Interviewer: The target is a WG repeat-containing protein from Eubacteriales.

Target: MYDETITLFNRYEDQTGNVFWYPTVLQHVDLITDKVANIVRTGIDSADTASLHVAYTPDNGTIMVQGKKWLSPKAWKAQTNEELPGTITFANEDFFVLGDYCVKKEQAYLIDHNGVYVQDHEKRPIATIVERQMYGVVKDAEYTSRVDRGFYDYMNKKYDNVFSISNVGGPYRLIPHFEIGGK

Starting minibinder: SERLIMAFVESPYSLDELARKLADAWRVDPASAVRSPDGLSVTLTSDDGLEIFIELLPDTGEYFVEITRN

Backbone model:
Amino acid sequence: MYDETITLFNRYEDQTGNVFWYPTVLQHVDLITDKVANIVRTGIDSADTASLHVAYTPDNGTIMVQGKKWLSPKAWKAQTNEELPGTITFANEDFFVLGDYCVKKEQAYLIDHNGVYVQDHEKRPIATIVERQMYGVVKDAEYTSRVDRGFYDYMNKKYDNVFSISNVGGPYRLIPHFEIGGK
Amino acid sequence: SERLIMAFVESPYSLDELARKLADAWRVDPASAVRSPDGLSVTLTSDDGLEIFIELLPDTGEYFVEITRN
């Protein structure tokens, strides 16, 4: 039932070893995270905890996924920095998360034990929550600290429905779609 | 355990000041504070199982804040 929204993060590693994550929000995807339902859809012996189906549109010999041109993993990684944000791939080491993480959310403040904003003498909030919004390229190094070991680790600790891509099927042409396994 | 807050924040206060203000806001004894060996984080605990963790992120100057009840 193609009614879910996910955010895909395509992993790009430059020649010096710096890692970047290119986000794409995909609406109207089919995501199953129930182990039993996932086995029924994918068959037995799958180690995946998620099964993601993404429809595509053929367009004059290209494959379009919700407004972005799809490229094979090798072709996607061979692009320039200017080209990467406007395109999409599906590859092992990419990950996705349930929800839209590219929508800018209104800032909020820390609360006390009563659920009231914590303020100083001058009625100013002591801290403002920063949504780490992924409107553009995410630098992995900015999420490397003593607590987190990169952007995937940060996301996987903070959110419940984060899945590393473990296998990719497609593009299938009879019913245009990709089948993506995640864990 | 139950996670009550997990957030990155901007703050004009130093790590020690922020820790003291959050301890007060959550009624945790500031004397419970344990600073990490590198000085970049503070953990506060209470007798009733509340834990406040605050980490300064040097690259951005932001803080990671986590409050849990065990």

All structures and binding changes here are computational predictions, not measurements.

Binder M6, on strand 1, grazes target K157 and K158. How does M6->Y alter the interaction?

Designer: The predicted interaction is about the same, so the template stays. Y6 finds no stable partner.

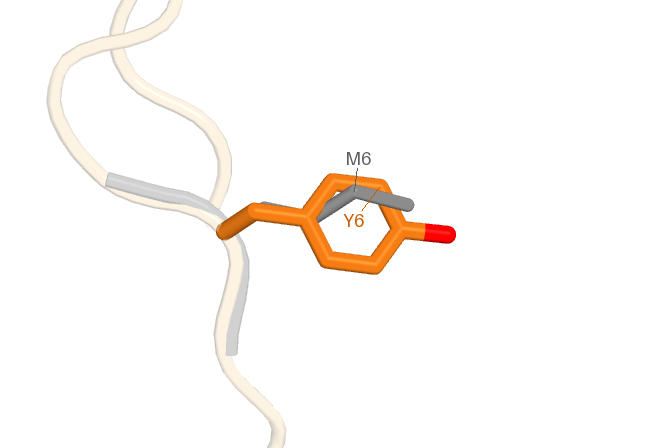
M6->Y, with the old side chain gray and the new orange; target residues, blue elsewhere, are too distant to appear. Each close-up shows one of several predicted models, with close polar atoms joined by dashes; a bond that most other predictions lack is treated as absent in the text.

Interviewer: Binder E62, on strand 4, touches target V130 and forms a salt bridge with R132. Would you expect E62->L to bind less well?

Designer: No, I expect far better binding, and this becomes the template. L62 lies against target V130 and Y135, while binder E10 gains a hydrogen bond to Y135. That patch seems to favor a hydrophobic partner.

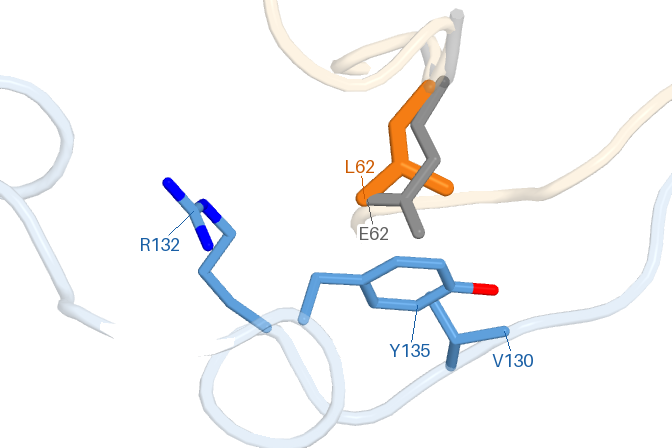
E62->L with target V130, R132 and Y135.

Interviewer: Binder L57, on strand 3, brushes target E142. Does L57->N cost anything?

Designer: Yes, predicted binding drops. N57 only skims target A141 and T144. Contacts appear elsewhere, but perhaps cannot replace two that vanish: binder R3's salt bridge to target D148 and E10's bond to Y135.

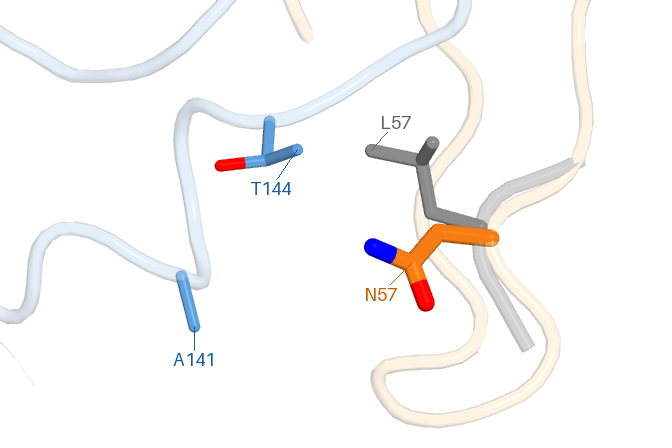
L57->N with target A141 and T144.

Interviewer: Binder loop residue E10 pairs backbones with target T128, touches V130 and bonds to Y135. Binder L40, in a loop, and F53, on strand 3, lack steady contacts. What would E10->D/L40->N/F53->Y do?

Designer: I expect much weaker binding. D10 keeps only the backbone bond, N40 stays unengaged, and Y53 meets target R146. This design cannot separate their effects.

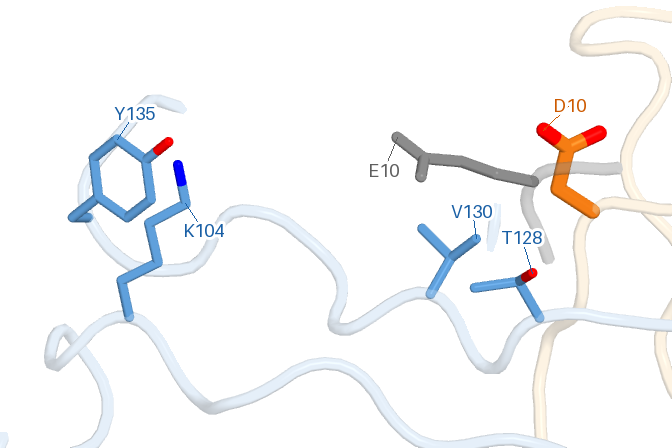
E10->D, one of three changes, with target K104, T128, V130 and Y135.

Interviewer: How does E10->D alone alter the interaction?

Designer: The modelled interaction is greatly diminished. Aspartate, one carbon shorter, keeps the backbone bond but apparently cannot reach target V130 and Y135, and nothing here compensates.

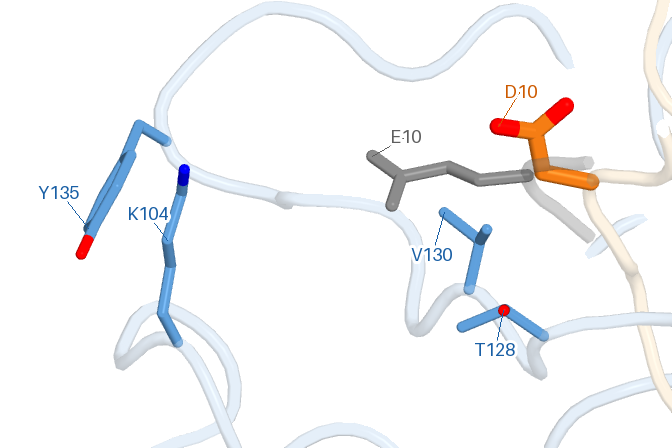
E10->D with target K104, T128, V130 and Y135.

Interviewer: Binder loop residue D59 forms a salt bridge with target K139, near the like-charged E142. Would you anticipate weaker binding from D59->R?

Designer: Yes, far weaker binding is predicted. R59 merely grazes target A141. Reversing the charge removes the bridge, and binder R3, E10 and L62 also lose contacts, which probably adds to the cost.

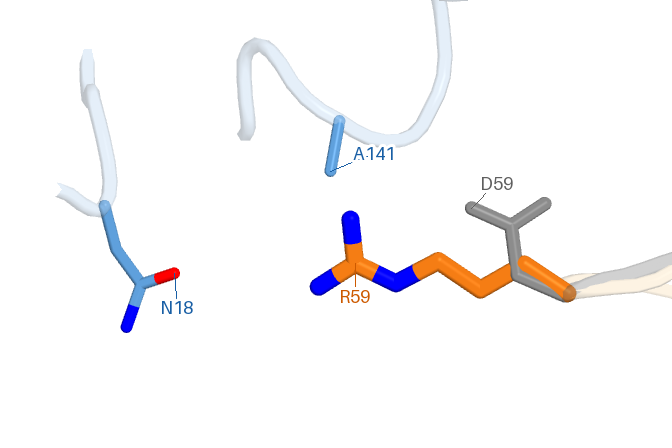
D59->R with target N18 and A141.

Interviewer: Binder A7, on strand 1, rests on target I129. Does A7->G cost binding?

Designer: Yes, the predicted loss is large, and no reliable bound arrangement emerges. Glycine may both remove packing and loosen the strand.

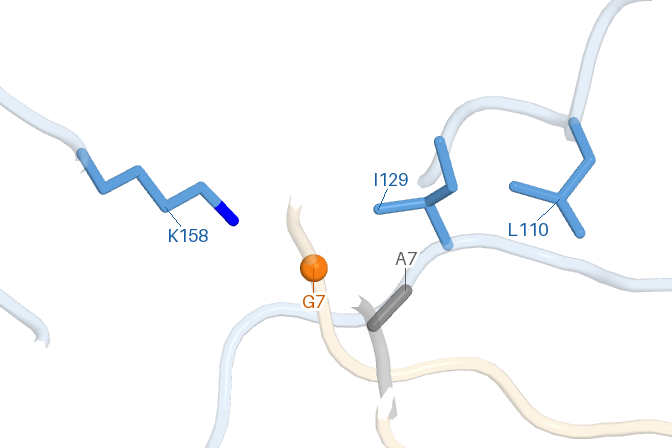
A7->G with target L110, I129 and K158.

Interviewer: In the template, binder M6 touches target Y143 and Y154, E10 engages T128, V130 and Y135, and L57 brushes E142. What do you expect from M6->Y/E10->D/L57->N?

Designer: Stronger predicted binding, making this the template. Y6 hydrogen-bonds to target D148, makes a backbone bond with K158, and lies against both, plus Y154 and K157. N57 bonds to target T144's backbone, while D10 keeps only its backbone pairing. None helps alone, though Y6 appears singly only before E62->L. They may together settle a different fit, so no one change earns the credit.

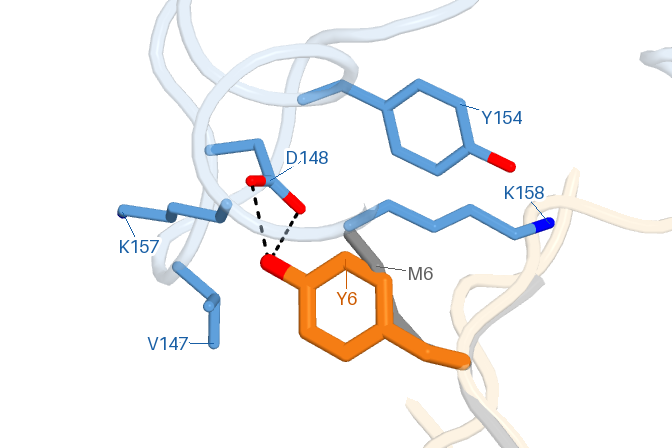
M6->Y with target V147, D148, Y154, K157 and K158.

Interviewer: Binder Y6 holds those contacts, loop residue Y13 bonds to target D120 and touches I126, and L62 touches target V130 and E142. How does Y6->I/Y13->L/L62->Y alter things?

Designer: Computed binding falls sharply, with no trustworthy placement of the binder. Losing two hydroxyls that can bond to aspartates may matter, as may extra bulk at 62.

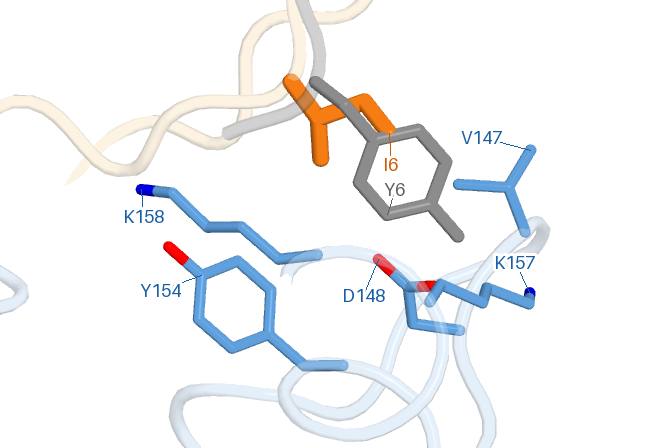
Y6->I with target V147, D148, Y154, K157 and K158.

Interviewer: Binder I5, on strand 1, sits against target I111. Would I5->L bind less well?

Designer: Yes, weaker binding is expected. L5 contacts target L110 instead, and binder F8 loses its packing against V130. Beta-branched isoleucine may position the strand better.

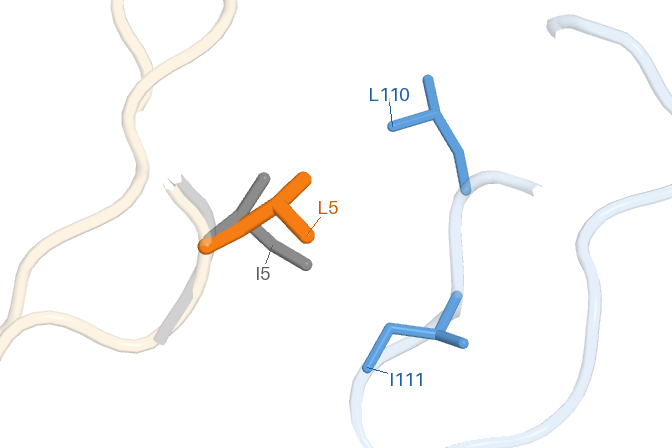
I5->L with target L110 and I111.

Interviewer: Further along that strand, V9 nestles among target L110, A127, T128 and I129. Is there a cost to V9->I?

Designer: Yes, modelled binding declines. I9 keeps those neighbors, but binder F8 loses packing against target V130, as do L18 and L22 against I126. The added carbon may wedge the surfaces apart.

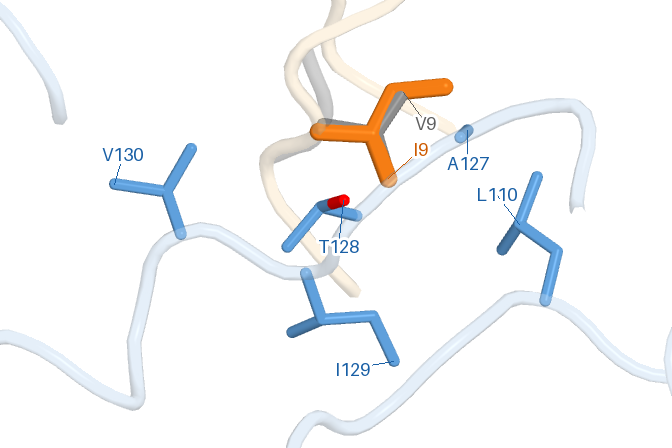
V9->I with target L110, A127, T128, I129 and V130.

Interviewer: Binder F53 now leans on target V147. What would F53->Y do?

Designer: I expect it to strengthen binding, and it joins the template. Yet Y53 only brushes target R146 and V147, and binder A25's backbone bond to H113 drops out in this comparison. The contacts don't explain the gain.

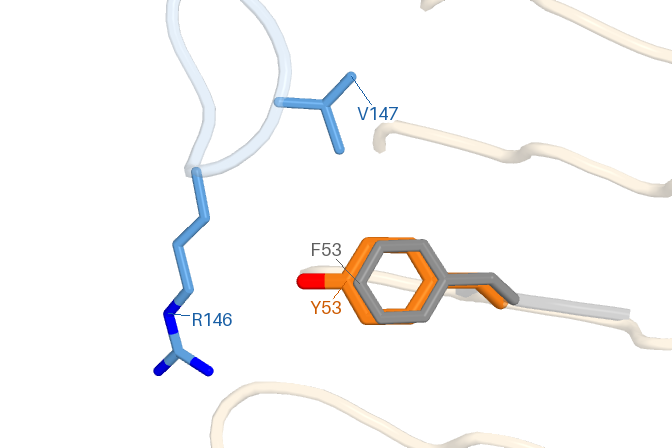
F53->Y with target R146 and V147.

Interviewer: Binder N57 bonds to target T144's backbone. How does N57->Y alter the interaction?

Designer: It is predicted to be greatly diminished. Y57 touches and bonds to target S145 instead, while binder Y6 and F8 lose some packing. The ring may displace this target loop.

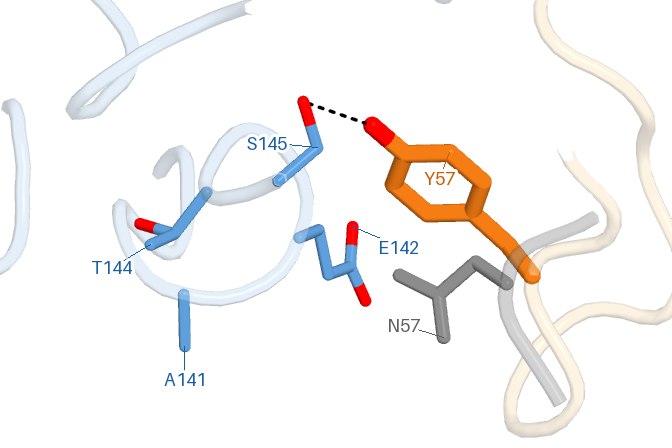
N57->Y with target A141, E142, T144 and S145.

Interviewer: Binder F8, on strand 1, pairs backbones with target V130 and contacts Y143, T144, S145, D148 and Y154. Would F8->R bind less well?

Designer: Yes, far less well in the prediction. R8 gains a salt bridge to target E142 and a bond to Y143, but sits near the positive R132. Binder D38 also loses its bridge to target R146, and N57 its bond to T144. Repulsion and lost packing probably outweigh the new bonds.

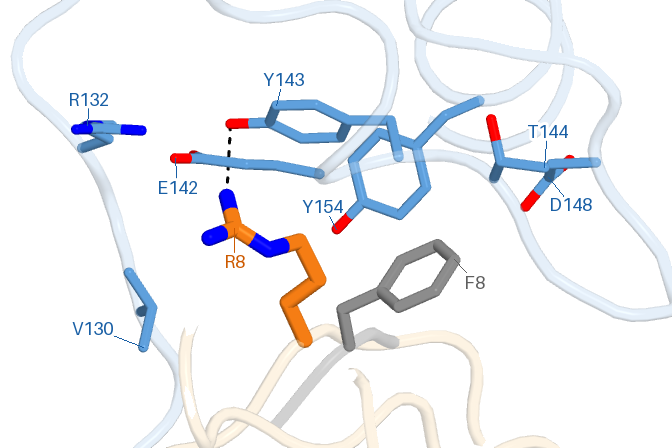
F8->R with target V130, R132, E142, Y143 and Y154.

Interviewer: Binder F64, on strand 4, covers target S145 and V147. Does F64->L cost anything?

Designer: Yes, computed binding weakens. L64 retains only S145, probably being too small to span both.

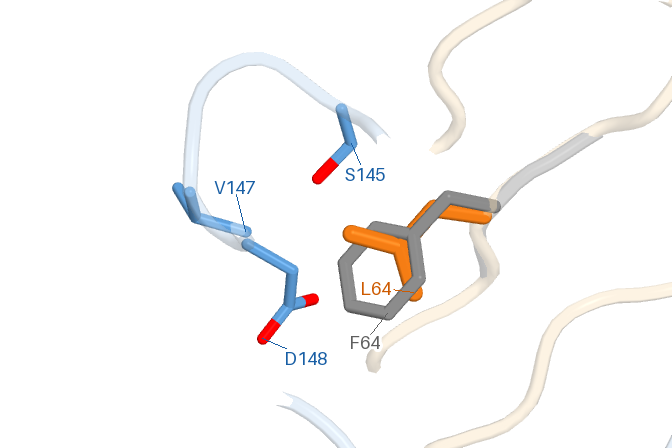
F64->L with target S145, V147 and D148.

Interviewer: Which design is best overall?

Designer: The one carrying M6->Y/E10->D/F53->Y/L57->N/E62->L. It has a confidently modelled interface and is predicted to bind far better than the start.

Its sequence: SERLIYAFVDSPYSLDELARKLADAWRVDPASAVRSPDGLSVTLTSDDGLEIYIELNPDTGLYFVEITRN

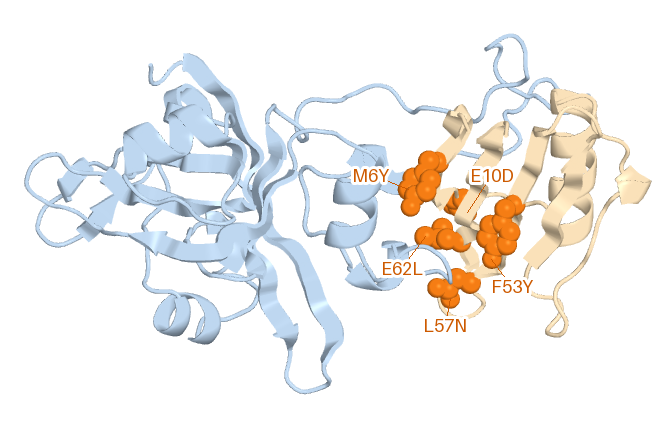
The final complex, with the target pale blue, the binder pale orange and the changed side chains as orange spheres.

Interviewer: What does this target want from a binder?

Designer: The predictions favor backbone pairing from binder positions 8 and 10 to target V130 and T128, with closely fitted side chains along strand 1: isoleucine at 5, alanine at 7, phenylalanine at 8 and valine at 9. Binder Y13 and helix 1 cover the region around target I126 and L110 to H113, though no design isolates their contribution.

They also favor leucine at 62, phenylalanine at 64 and, on the later template, tyrosine at 53. Tyrosine at 6 and asparagine at 57 supply hydrogen bonds in combination with D10, a change that is costly alone.

They disfavor glycine at 7, arginine at 8 or 59, a large ring at 57, and even modest reshaping at 5 or 9.